An antibody Fv against a Microviridae nonstructural protein

An arginine sits on a strand of this target, a nonstructural protein from Microviridae sp., with a hydrophobic patch on one side and a polar loop nearby. The binder facing it was an antibody Fv. All structures and binding effects described here were computed, and none was measured.

The target sequence: MRLEIFSVFDIALGAFGRPMFLNSVGQAMRSFSDEVNRKSDDNNMYRHPEDFALFHCGTWVDDDGSFEVFDRPQRLTNAVDVLVKEN

The starting antibody: VH: EVQLVESGGGLVQPGGSLRLSCATSGYTFDNSSIHWMRQAPGKGLEWVAGIIVKSGKTSHNQRFMDRFTISVDKSTSTAYMQMNSLRAEDTAVYYCARDNFILEYEGPVWFDVWGQGTLVTVSS VL: DIQMTQSPSSLSASVGDRVTITCRASQDIQNNLNWYQQKPGKAPKLLIYYTEILKSGVPSRFSGSGSGTDYTLTISSLQPEDFATYYCQQGYNTPLTFGQGTKVEIK

Predicted complex (target, then binder):
């Protein structure tokens, strides 16, 4: 089994968040979009989407417990680009 | 609405200089990089230079040597490209475009908003 | 520098056809491949970024795929408004580079 590794970068903190291990880029895009669009007072990604982007960091391989990481995190999308505007 | 508007193009003699401006609006300028591309008549797109607005870090296509210098004025949300020692082959439409996210290191770059371009003609 | 080679340089197709444009990088660009559409007299318009992600507002008939050095833009059912020149661009390393373009003509 191979899991893809993702993290959200926060410009205001200047840091990557805890890594997430998901099955695919598509799953990561859906999960990120859902969280960005969760309307809540405690959700900074909804309130300040200009400060966040989703990154693809590499792959974890369960066969030998190894990490296959990119030379550097690869930016997948920006939070502003997945924010859904209300009708 | 996010907008980028180029200005400063025109007719110039070989050896001359021009300063192009890229006025931006409708978004947080500091969270972006600004890049200049050019397109000669009937030709493809060519990346010229880019600047990370927050840090002021620049990158340049070395085929232009040091003839083109890029800068920003954060107070006016405007990027500039100073073009010196212009040659006939520099005749092109010049576009500015943004990447709407920054990292200190060179990360993936795509240009989600472009200006409409400004024509630079170098002819005697 | 990373060279980007598009194929074909031009094509003609009928409305409703499936159109495929390929882009090859001279080295692994780790999926940092973007596609742009440019109509005559207009600025380029971003269609797809990171190989496969559609920019908001881009019709679903556009799709992208690929990895490593080989990437593909597909238009599943060509429409009259798709007459344009298409460019790939690598965003992996400077100098950022574009393919030479593919002109799509509709018959």

Heavy and light chain residues carry the prefixes H: and L:, target residues carry none, and numbering is sequential along each chain. In the starting model, CDR-H3 met that arginine, Arg75, and the patch around Phe9 and Phe55, while the light chain reached the Phe70 to Thr77 stretch. Each candidate was compared with the reference, the best design up to that point.

We began with H:W110Y in CDR-H3, and predicted binding was unchanged. The tryptophan had rested against Arg75 and Thr77. Tyrosine gave up Thr77 but stayed against Arg75 and hydrogen-bonded to it, while H:Pro108 lost its backbone bond to that arginine. The trade appeared even, and tryptophan stayed.

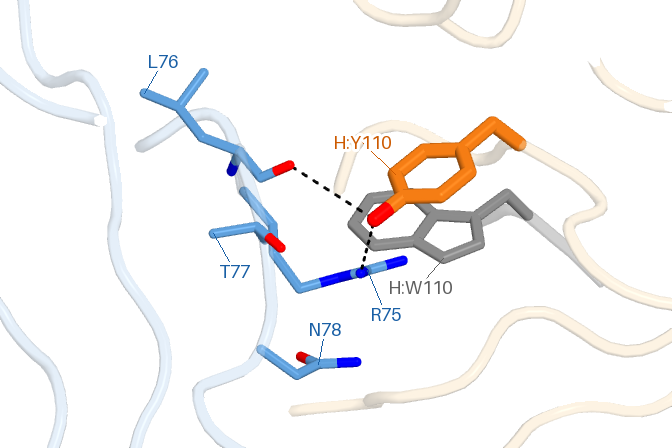
H:W110Y near Arg75, Leu76, Thr77 and Asn78, with the old side chain gray, the new one orange and target residues blue. The close-ups each come from a single predicted structure, whose polar contacts are dashed; only those that persist from model to model count as bonds in the text.

H:D99S, also in CDR-H3, was predicted to weaken binding. The aspartate had formed a salt bridge with Arg75, whereas the short, neutral serine found no lasting partner. H:Trp110 also lost touch with Arg75, so the charge pair may have helped position the arginine.

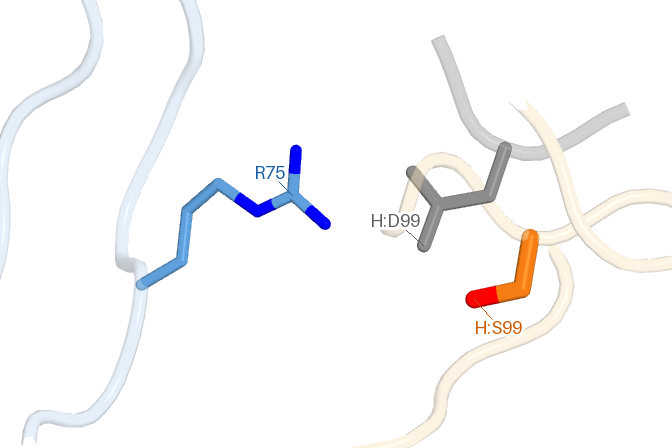
H:D99S beside Arg75.

For L:Y92T in CDR-L3, the predicted effect was positive. Tyrosine had hydrogen-bonded to Asp71 and leaned on Arg72; threonine kept only the backbone bond to Arg72. L:Gln30 now bonded to Asp71 and settled against Gln74, and H:Phe101 reached Asn78, which may have outweighed the lost ring. This candidate became the reference.

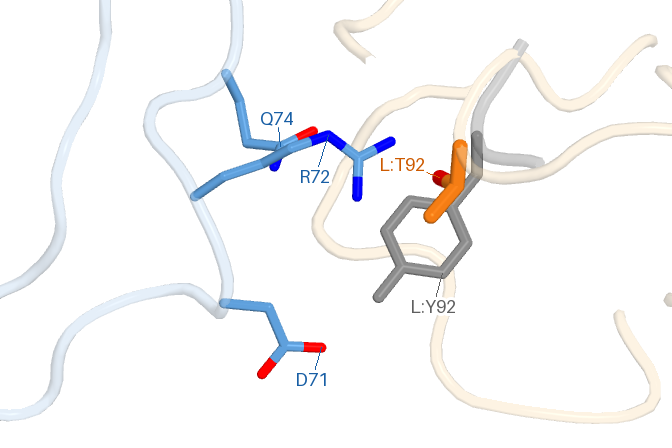
L:Y92T with Asp71, Arg72 and Gln74.

H:D99Q was strongly disfavored by the calculation. Glutamine can hydrogen-bond but has no charge to pair with Arg75. The complex could not be modelled reliably, so no new contacts could be read from it.

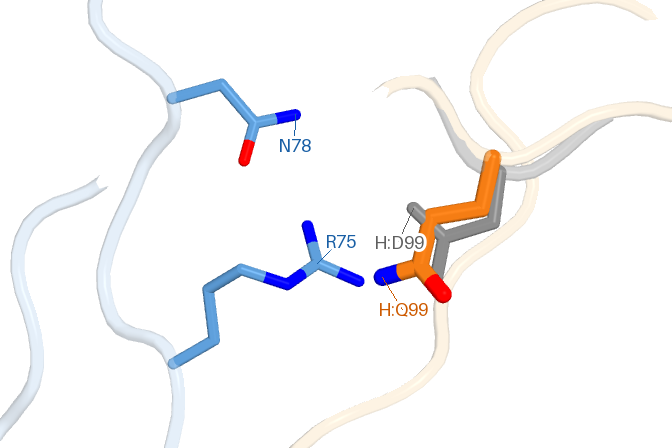
H:D99Q laid onto the earlier design's pose, near Arg75 and Asn78.

L:Y50N in CDR-L2 had a neutral predicted effect. The tyrosine had hydrogen-bonded to His56 and lain against His56, Gln74 and Leu76. Asparagine bonded instead to the backbone of Arg75 and Leu76, while L:Gln30 lost several contacts. The new polar bonds seemingly compensated, but the reference kept its tyrosine.

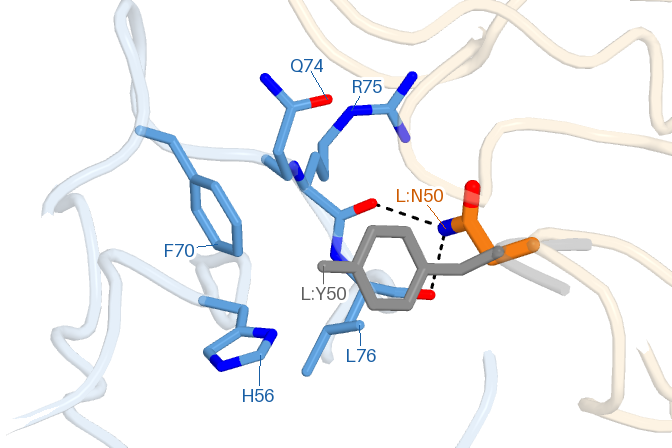
L:Y50N among His56, Phe70, Gln74, Arg75 and Leu76.

With H:F101L in CDR-H3, predicted binding was sharply reduced. The phenylalanine had nestled among Phe9, Ile11, Phe52, Ala53, Phe55, Arg75 and Asn78, whereas leucine only grazed the last two. Although H:Ile102 moved onto Phe52 and Ala53, the patch seemed to need a broad aromatic ring, beyond mere hydrophobicity.

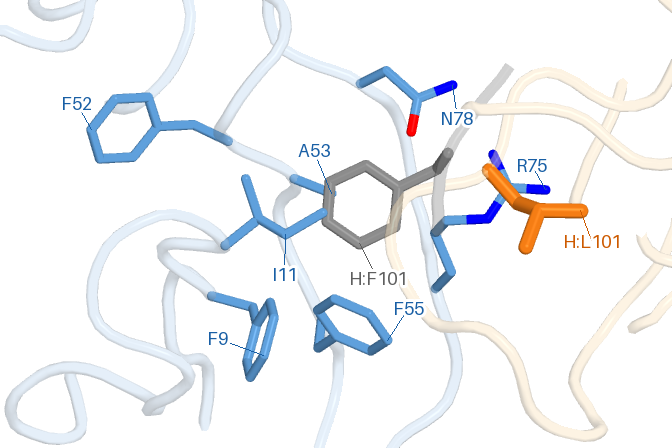
H:F101L with Phe9, Ile11, Phe52, Ala53, Phe55, Arg75 and Asn78.

The H:D99L candidate was expected to be a much weaker binder. Leucine offered Arg75 neither charge nor hydrogen bonds, and the model gave no trustworthy placement. All the replacements had removed the salt bridge; leucine and glutamine may have fared worse than serine because they also added bulk.

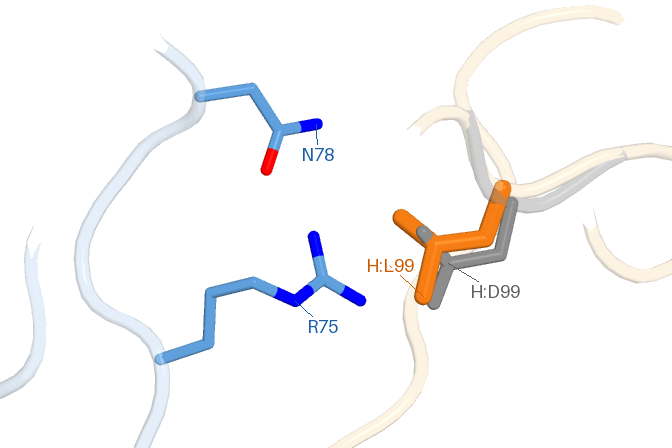
H:D99L laid onto the earlier design's pose, near Arg75 and Asn78.

The predicted effect of H:E106L in CDR-H3 was negative. Glutamate had bonded to Arg72 through its backbone, but leucine made no stable contact, and L:Thr92 lost its own bond to Arg72. Since leucine has the same backbone groups, a shift of the loop was a plausible cause.

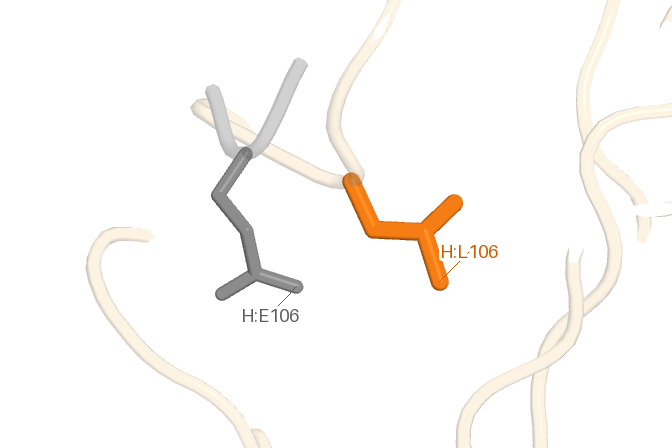
H:E106L with the old binder laid onto the new pose and no target residue close enough to draw.

H:P108S in CDR-H3 was predicted to strengthen binding. Proline had touched Gln74 and Arg75, with a backbone bond to the latter. Serine let go of Gln74 but kept its hold on Arg75 and added a bond to that residue's backbone, probably because serine can donate hydrogen bonds and proline cannot. H:Tyr105 also gained contact with Arg72 and a bond to the Pro73 backbone. The change was carried forward.

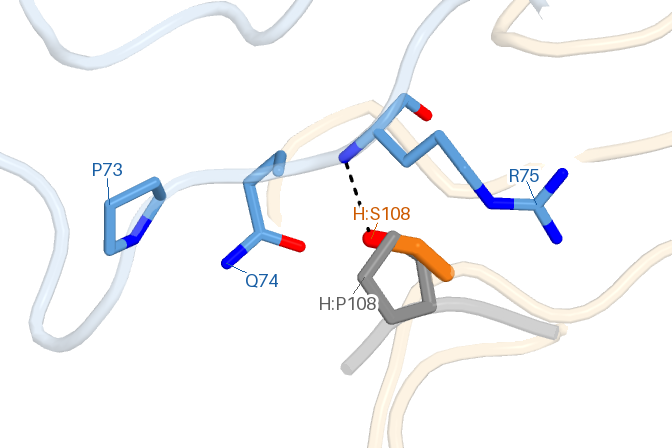
H:P108S beside Pro73, Gln74 and Arg75.

H:W110R was disfavored by the calculation. Tryptophan had by now covered Arg75, Leu76 and Thr77. The new arginine bonded to the Arg75 backbone but brought positive charges together, and H:Phe101 slipped off Phe9, Ile11 and Phe52. As tyrosine had been tolerated, the position appeared to prefer an uncharged ring.

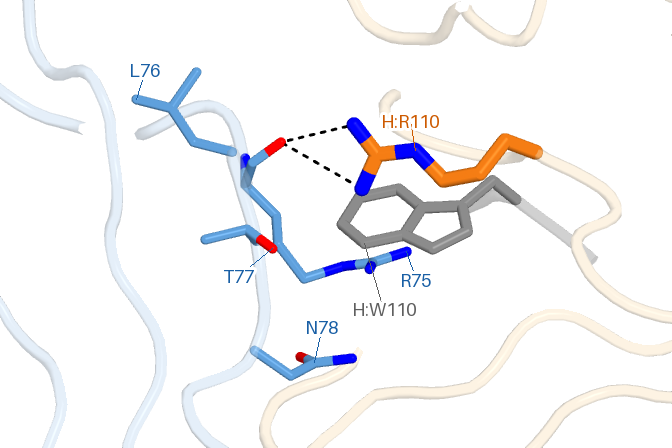
H:W110R near Arg75, Leu76, Thr77 and Asn78.

H:F101G had a strongly negative predicted effect. With no side chain, glycine left the hydrophobic patch and only brushed Arg75. H:Ile102 and H:Leu103 reached Ile11 and Phe16, but H:Ser108 lost much of its grip on Arg75. The missing ring had presumably steadied the surrounding loop too.

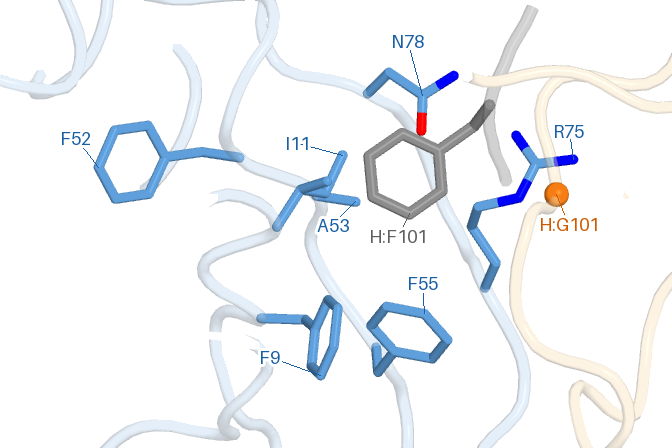
H:F101G with Phe9, Ile11, Phe52, Ala53, Phe55, Arg75 and Asn78.

L:T92Y, a return to the starting residue, left predicted binding about the same. Tyrosine kept threonine's backbone bond to Arg72 and recovered its side-chain contacts with Asp71 and Arg72. Threonine's earlier advantage did not reappear now that H:Ser108 was present, and the contacts did not explain why. Threonine remained in the reference.

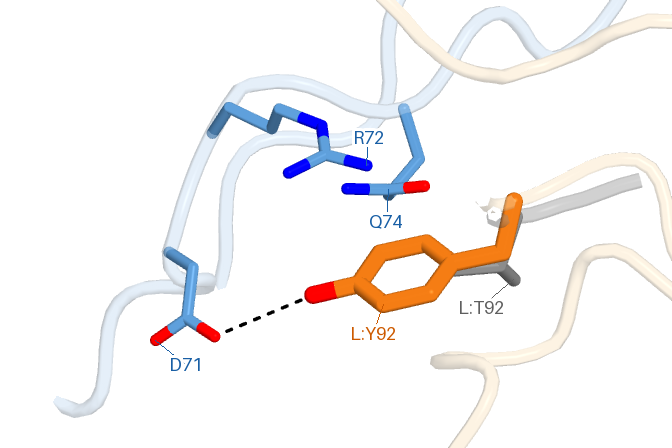
L:T92Y with Asp71, Arg72 and Gln74.

H:Y105I in CDR-H3 was expected to give a weaker binder. Tyrosine had lain along Arg72 and Pro73 and bonded to the Pro73 backbone. Isoleucine held no persistent contact, probably lacking the reach and the hydroxyl, and L:Gln30 no longer rested against Phe70 and Gln74.

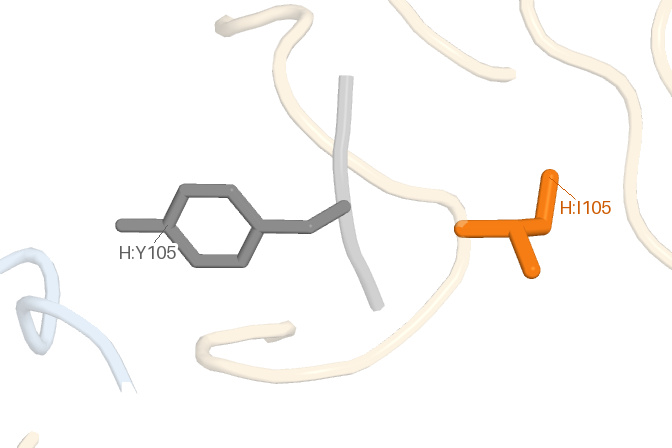
H:Y105I with the old binder laid onto the new pose and no target residue close enough to draw.

H:S108K was predicted to weaken binding greatly. Lysine touched Gln74 and kept its own backbone bond to Arg75, but lost serine's other contacts there. L:Thr92 and L:Asn93 also lost their bonds to Arg72. A long, positive side chain probably fitted poorly near these arginines, where compact proline and serine had been accommodated.

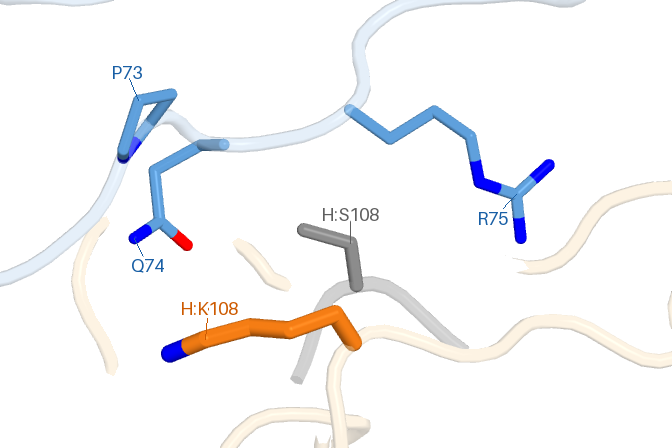
H:S108K beside Pro73, Gln74 and Arg75.

With L:T92N, predicted binding was essentially unchanged. Asparagine made the same backbone bond to Arg72 as threonine. H:Ser108 gained a bond to Gln74, while L:Asn93 lost its bond to Arg72 and H:Trp110 left Leu76. The position seemed to work mainly through its backbone, and the reference stood.

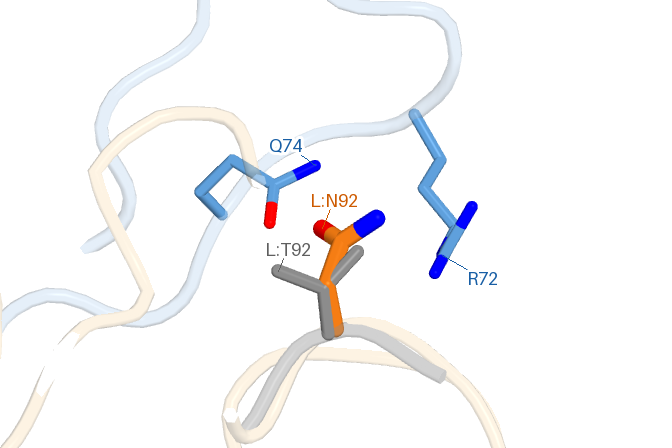
L:T92N near Arg72 and Gln74.

L:Y49R, in the framework just before CDR-L2, was favored by the calculation. Tyrosine had rested against Leu76 and Thr77 and hydrogen-bonded to Thr77. Arginine kept the Thr77 contacts and traded side-by-side contact with Leu76 for a bond to its backbone, while H:Asn100 gained a backbone bond to Asn78. A long hydrogen-bond donor apparently suited this end of the strand, and the change was kept.

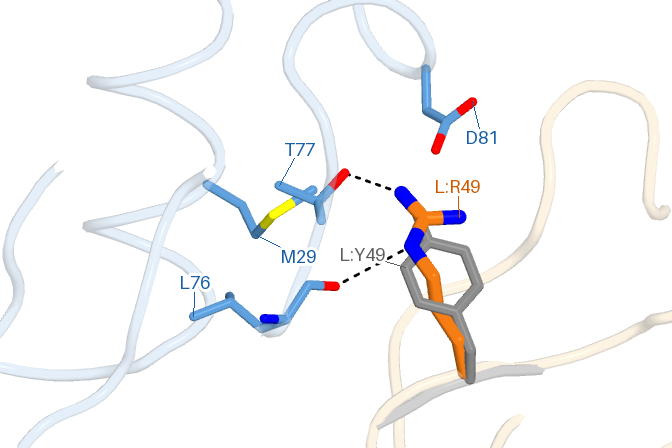
L:Y49R with Met29, Leu76, Thr77 and Asp81.

That candidate was the best overall, carrying H:P108S/L:Y49R/L:Y92T. Its interface was modelled with confidence, and its predicted binding was greatly improved over the start.

The final design: VH: EVQLVESGGGLVQPGGSLRLSCATSGYTFDNSSIHWMRQAPGKGLEWVAGIIVKSGKTSHNQRFMDRFTISVDKSTSTAYMQMNSLRAEDTAVYYCARDNFILEYEGSVWFDVWGQGTLVTVSS VL: DIQMTQSPSSLSASVGDRVTITCRASQDIQNNLNWYQQKPGKAPKLLIRYTEILKSGVPSRFSGSGSGTDYTLTISSLQPEDFATYYCQQGTNTPLTFGQGTKVEIK

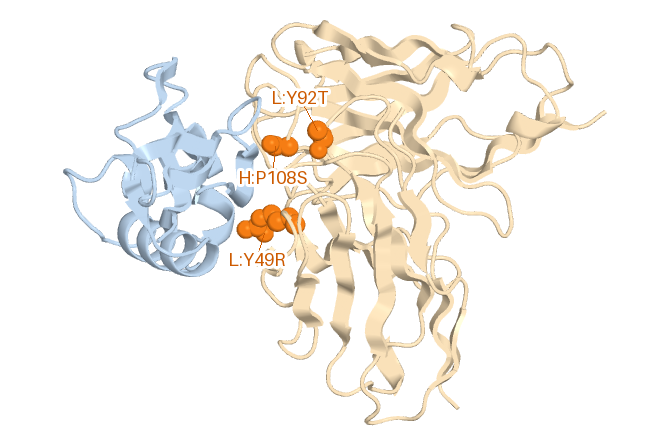
The whole final complex, with the target pale blue, the binder pale orange and side chains that differ from the start as orange spheres.

So what did this target want? The predictions favored an interface built around Arg75, with an aspartate at H:99 to pair with it, a phenylalanine at H:101 to cover the adjacent hydrophobic patch, and an uncharged aromatic at H:110. They also favored hydrogen bonds to the target's backbone from Pro73 to Leu76, supplied by tyrosine at H:105, a small serine at H:108 and arginine at L:49. Glutamate at H:106 was preferred to leucine. L:50 accepted tyrosine or asparagine, and L:92 accepted threonine, tyrosine or asparagine once H:Ser108 was in place.

The calculations argued against removing the charge at H:99, swapping the rings at H:101 or H:105 for smaller nonaromatic residues, and placing a positive side chain beside Arg75 at H:108 or H:110.